User: How does a small protein grip a site that mixes exposed backbone, greasy side chains and charges? My target is TsaE, a tRNA threonylcarbamoyladenosine biosynthesis protein from Synechocystis, and my binder is a 91-residue minibinder.

Target: MNENSMEFFLPDLNATDQWGQQLAQQLPLGTIILLQGDLGAGKTSLVQGLGRGLGITGEIVSPTFTIVNEYREGKMPLYHLDLYRLNTLEVEYLYPEQYWQGEDFPLGITAVEWPERLPQLPSQYLQIQLCHQGEGRSIALTAQDWAMDLKELLPPS

Starting binder: MIKIYLATIEIEVEGDNEVKVLGARWFRLEGKLILFLRLKINKDVAVVYNIAGKSFKELGENIKEQVRNVLKSGGKRVIAIEVEFDGRNEQ

Backbone model:
């Protein structure tokens, strides 16, 4: 297994939202994003940006209460999962793999919060760690078996 | 033994909003009944959520409460929720 990783800084939540919009333009169909970060670190803002970049006009809300929110309005589906309230066995029964298998659910972008609850990580993914740093946040970006050069995903300077 | 039950959920909301049940899956795990419920709320949103209870009666009340909470957070007023399970007389 080869890791490909980078770190950079986003100065505020608006920058996080804008980076999400950029990612929506660049990420291929079937991309799985594993999101890690403390409460308030900007995970929801990033997903809101992804949704805007995909052309979703409705409001994207945290799925903590619902577990999964599915958005089909945009140029590809957006599947937003928050696994915090599930243990690993419950996640097995949720069967999150359905969203990236390309069978009963069309492929899109799947964003998973609390990916540590997955019984098995997908074979390909993009991991994004968001950490508060002053008034902004640092981003640690890691890829598993992924074709794009991670430098292409950096926000503009 | 895990039995699969059909749940019928009817939701009435104030205004022009519609809620449709797209599917339900449920199972027994560690002494709890767990339901994963897929809803379409208005045109293009599907929502899946986890609802648990120790009995069918408790599960039914928790479904009603959690669906009301989701609809309220979207600014919708819930008038009535009806829930029907196969085997509800077995509580």

Advisor: It has to replace the water around polar groups with hydrogen-bond partners while covering nonpolar surface. All structures and binding effects here are computed predictions, not measurements. Each design is compared with the baseline, meaning the best design so far.

User: Is Y49M together with N69E a favourable change for binding?

Advisor: Yes, it is predicted to be strongly favourable, and this design becomes the baseline. In binder strand 4, Tyr49 makes a backbone hydrogen bond with target Thr66, whereas Met49 only grazes target Phe65 and Thr66. In the binder's helix, Glu69 rests against target Phe65 as Asn69 does. Elsewhere, binder Asp44 gains a backbone hydrogen bond with target Arg72 and contact with Glu73. That end of the interface may be better seated, but neither mutation can take the credit alone.

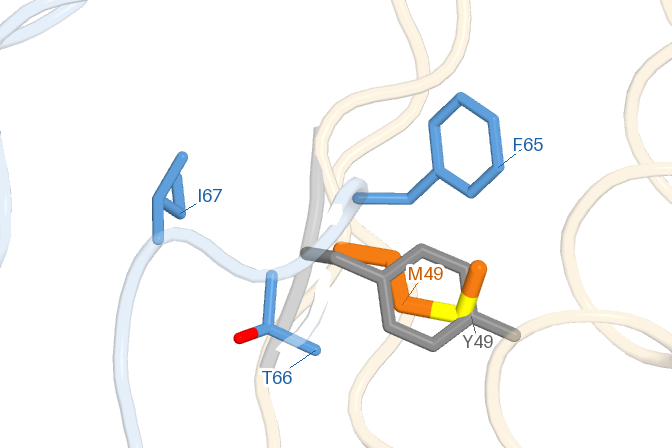
Y49M beside target Phe65, Thr66 and Ile67, with the old side chain gray, the new one orange and target residues blue. These views use one predicted model apiece and draw its polar contacts as dashes; the description keeps to bonds found in a majority of the models.

User: Would swapping the baseline for the G74Y variant improve binding?

Advisor: Yes, an improvement is predicted, and G74Y is carried forward. Gly74 in the binder's helix has no steady contact, while Tyr74 lies against target loop residues Val61 and Pro63. The ring plausibly covers nonpolar surface that glycine cannot reach. Binder Asn50 also gains a backbone hydrogen bond with target Phe65.

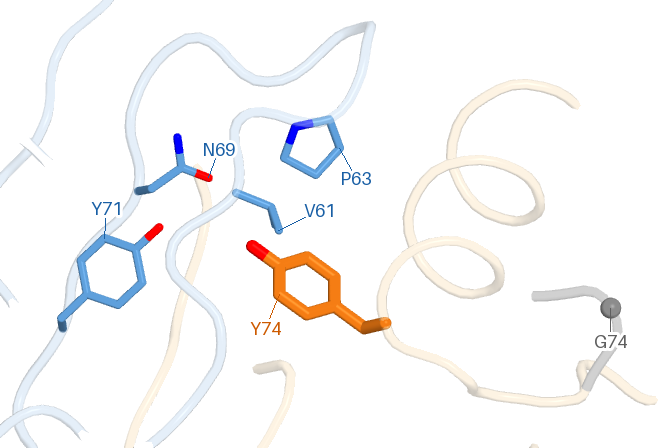
G74Y near target Val61 and Pro63, with the old binder laid onto the new pose.

User: How does binding shift, if at all, with M49L?

Advisor: Predicted binding doesn't shift, so Met49 stays. Leucine sits more fully against target Phe65 and Thr66, but binder Asn50 loses its bond to target Phe65 and its contact with Leu86, and binder Val70 leaves target Thr66. The gains and losses may cancel.

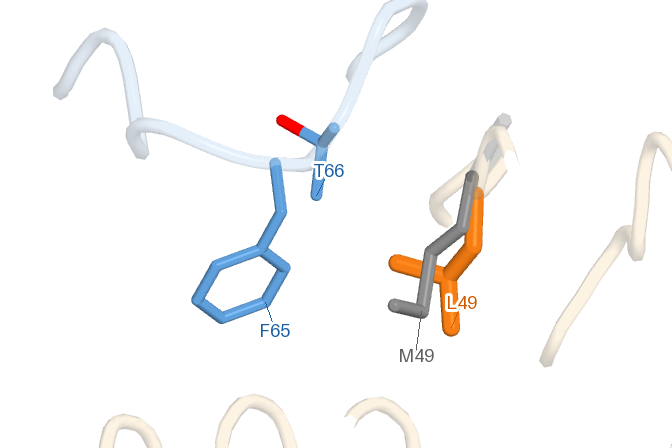
M49L beside target Phe65 and Thr66.

User: True or false: D44A would cost the binder some binding.

Advisor: True, binding is predicted to fall, and Asp44 stays. This binder loop residue bonds to the backbone of target Arg72, despite lying near the like-charged Glu73. Ala44 instead touches target Tyr71, and the pose shifts. Binder Lys43 gains a salt bridge with target Glu73, but binder Arg25 and Phe27 lose target Tyr93. Since the Arg72 bond uses only backbone atoms, aspartate may help by shaping the loop.

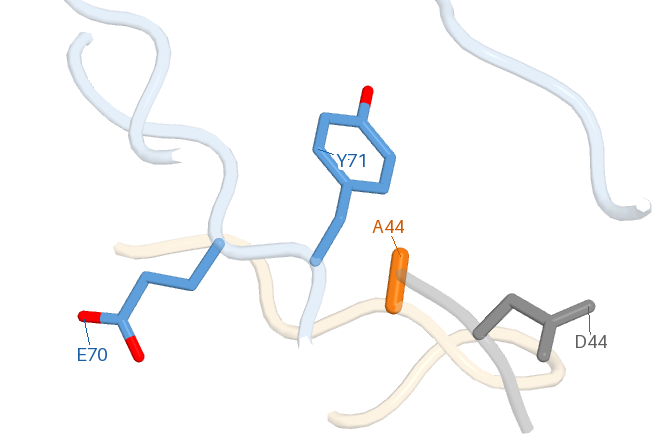
D44A near target Glu70 and Tyr71, with the old binder laid onto the new pose.

User: Does Q66T favour binding or disfavour it?

Advisor: Neither, in the predictions, so the baseline stands. Glutamine and threonine at this binder helix position both lean on target Phe65, suggesting that the contact doesn't need the longer side chain.

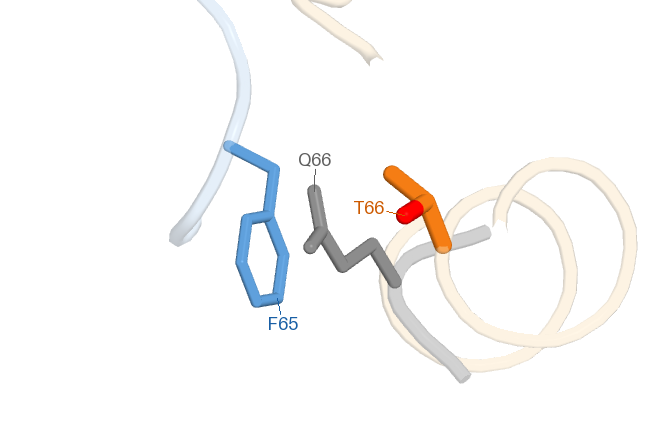
Q66T beside target Phe65.

User: Is D44A combined with E69M a favourable change?

Advisor: No, it is computed to be unfavourable, and neither mutation is kept. Binder Ala44 again trades the bond with target Arg72 for contact with Tyr71, and the pose shifts. Binder Met69 touches target Phe65 just as glutamate does. D44A is harmful by itself, so it probably explains the loss, which E69M does not rescue.

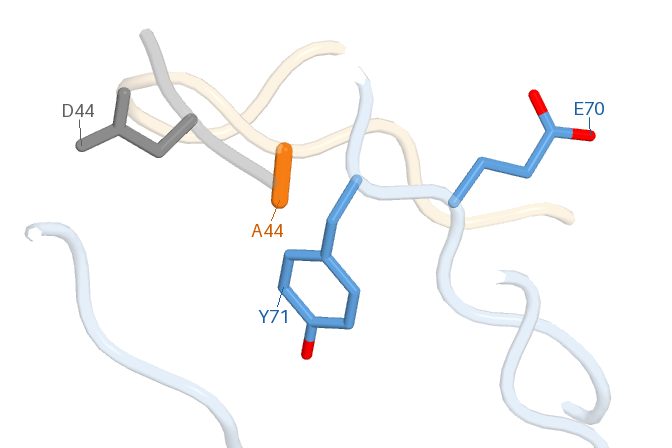
D44A in the double mutant near target Glu70 and Tyr71, with the old binder laid onto the new pose.

User: Would replacing the baseline with the V47N variant be an improvement?

Advisor: No, a large setback is predicted, so Val47 stays. From binder strand 4, valine nestles against target Thr66 and Asn69. With asparagine the binder cannot be placed reliably, so its new contacts are unknown. Valine's branched, nonpolar side chain suits a strand, and a polar amide may disturb both the strand and its fit.

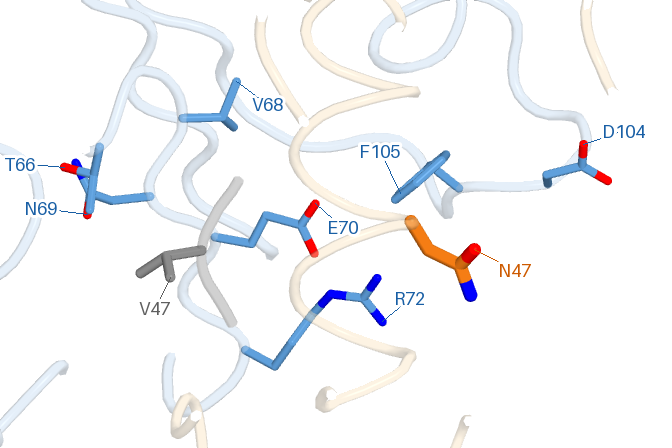
V47N laid onto the earlier design's pose, near target Thr66, Val68, Asn69 and Glu70.

User: Which way does binding move, if at all, with A46Y plus V48N?

Advisor: Modelled binding moves downward, and both are dropped. These binder strand 4 positions keep their backbone bonds to target Glu70, Ile67 and Val68. Binder Tyr46 adds contact with target Arg72, while binder Asn48 hydrogen-bonds to target Glu70 but gives up valine's packing against Ile67. Binder Tyr74 also loses target Pro63. Lost nonpolar contact may be the cost, though the two mutations' effects cannot be separated.

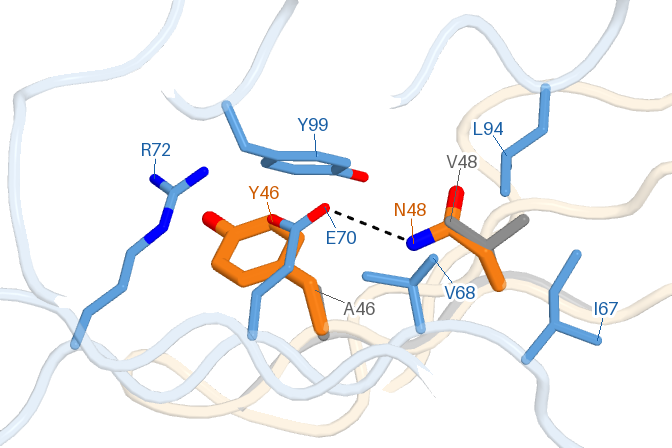
A46Y and V48N near target Ile67, Val68, Glu70 and Arg72.

User: True or false: L29H would cost some binding.

Advisor: False; binding is expected to hold, and the baseline is unchanged. Leu29 in binder strand 2 touches target Leu89 and Glu90, and histidine keeps only Leu89. This spot seems to tolerate a more polar side chain.

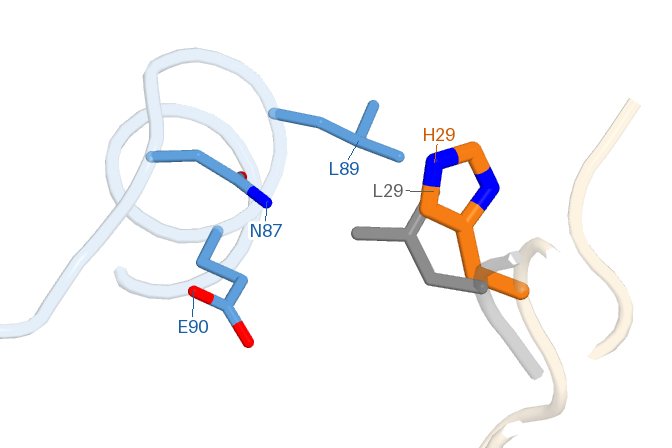
L29H near target Asn87, Leu89 and Glu90.

User: Does R25Y favour binding or disfavour it?

Advisor: It favours predicted binding, and Tyr25 joins the baseline. Arginine and tyrosine at this binder strand 2 position both hydrogen-bond to the backbone of target Tyr93. Binder Ile4 gains contact with that tyrosine, while binder Leu29 and Ile34 leave target Glu90 and binder Asn50 loses its bond to target Phe65. These contacts don't clearly explain the gain. A rigid, uncharged ring may be easier to bury here than arginine.

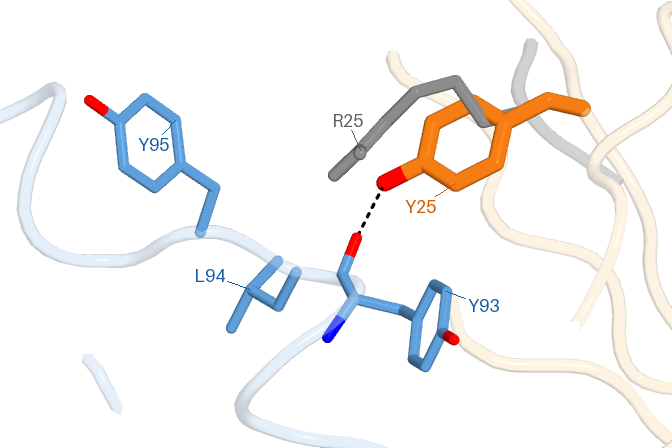
R25Y beside target Tyr93, Leu94 and Tyr95.

User: Is L29F a favourable change?

Advisor: It is predicted to be neutral, so Leu29 stays. Both side chains meet target Leu89, which binder Ile2 now reaches too. With leucine, histidine and phenylalanine faring alike, the position appears undemanding.

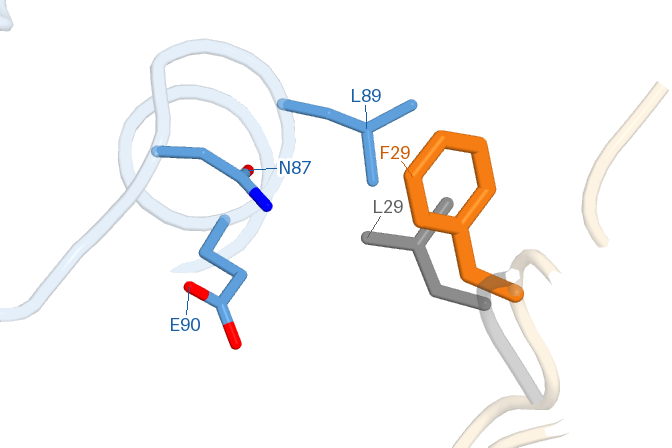
L29F near target Asn87, Leu89 and Glu90.

User: Would trading the baseline for the F27V variant improve binding?

Advisor: No, it is a lateral change in the predictions and isn't kept. In binder strand 2, valine still reaches target Tyr93, so the ring seems dispensable. A new salt bridge between binder Lys32 and target Glu90 brings no net benefit.

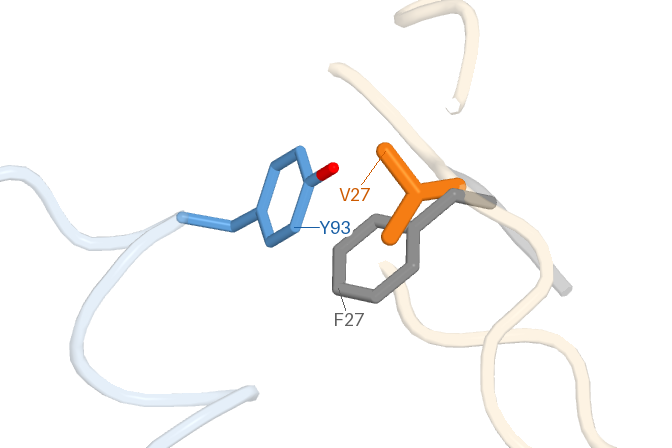
F27V beside target Tyr93.

User: How does binding shift, if at all, with N50R?

Advisor: Computed binding stays level, and Asn50 remains. Arginine preserves this binder strand 4 position's contacts with target Ile67 and Leu86 and adds a salt bridge with Glu90. It also approaches target Arg85, whose like charge may offset the attraction.

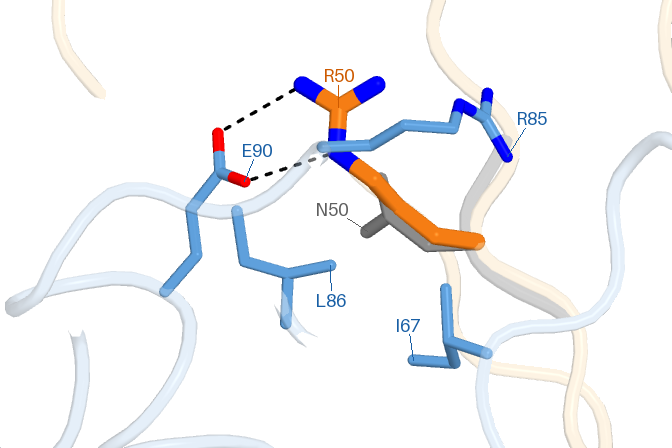
N50R among target Ile67, Arg85, Leu86 and Glu90.

User: True or false: F36V would cost some binding.

Advisor: False; binding is predicted to be retained, though the baseline keeps Phe36. From binder strand 3, its ring spans target Ile67, Tyr93 and Leu94, while valine reaches only Leu94. New polar links, from binder Glu30 to target Asn87 and from binder Lys32 to target Glu90, may compensate.

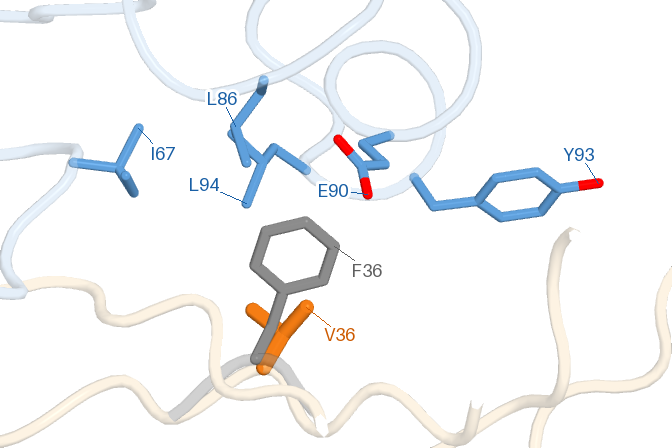
F36V near target Ile67, Tyr93 and Leu94.

User: Does V48T favour binding or disfavour it?

Advisor: Neither, as modelled, so Val48 stays. Threonine keeps both the backbone bonds and the packing with target Ile67 and Val68. Its branched shape resembles valine's, which probably lets it fit despite the hydroxyl.

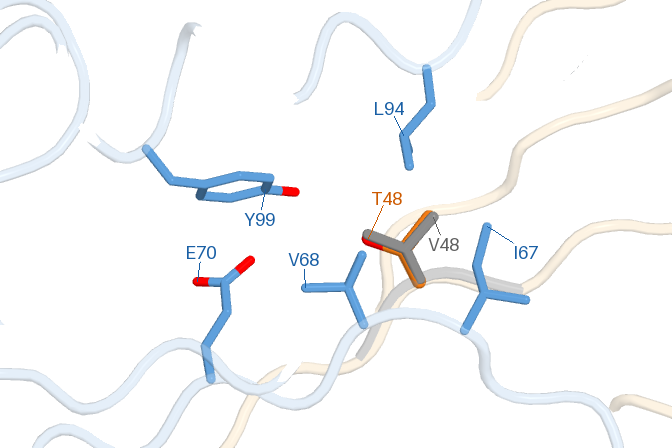
V48T near target Ile67, Val68 and Glu70.

User: Is N50Y a favourable change?

Advisor: It is predicted to be neither favourable nor harmful, and isn't kept. Tyrosine retains asparagine's contacts with target Ile67 and Leu86 and adds packing and a hydrogen bond with Glu90. As with arginine, reaching Glu90 earns no clear gain, perhaps because water already satisfies that carboxylate.

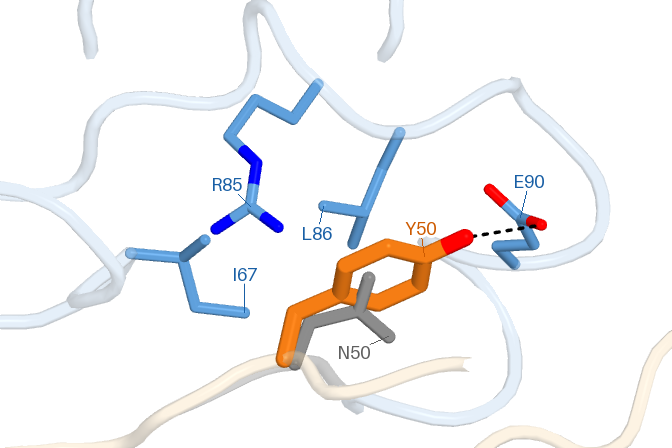
N50Y among target Ile67, Arg85, Leu86 and Glu90.

User: Would swapping the baseline for the I2Y variant improve binding?

Advisor: No, the prediction is a sideways move, so Ile2 stays. This binder loop residue touches target Tyr93, and tyrosine adds contact and a hydrogen bond with target Glu92. So near the chain's end, flexibility may limit their value.

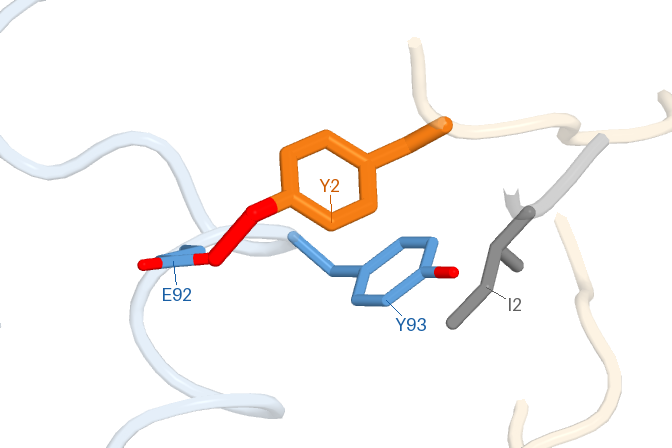
I2Y near target Glu92 and Tyr93, with the old binder laid onto the new pose.

User: Which design is best overall?

Advisor: The one carrying R25Y, Y49M, N69E and G74Y. It is predicted to bind far better than the start, with a confidently modelled interface.

Its sequence: MIKIYLATIEIEVEGDNEVKVLGAYWFRLEGKLILFLRLKINKDVAVVMNIAGKSFKELGENIKEQVREVLKSYGKRVIAIEVEFDGRNEQ

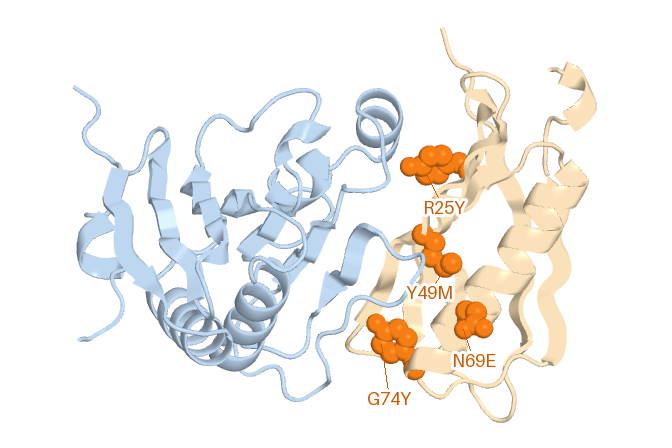
The whole final complex, with the target pale blue, the binder pale orange and the side chains that differ from the start as orange spheres.

User: What does this target want from a binder?

Advisor: The predictions favour backbone pairing, with binder Asp44, Ala46 and Val48 bonding along the target from Ile67 to Arg72. On the binder, they support aspartate at 44, valine at 47 and a small branched residue, valine or threonine, at 48. The binder's helix covers target Phe65 and benefits from Tyr74 reaching target Pro63, while binder Met49 and Glu69 are supported only as a pair. The binder's sheet covers target Leu89, Tyr93 and Leu94, with tyrosine preferred over arginine at binder position 25. Binder Arg38 forms a salt bridge with target Glu70, though no mutation tests it.

Binder positions 2, 27, 29, 36, 50 and 66 tolerate the substitutions tried, and extra polar links to target Glu90 or Glu92 bring no predicted gain. The predictions argue against alanine at binder position 44, the combination of A46Y and V48N, and above all asparagine at 47.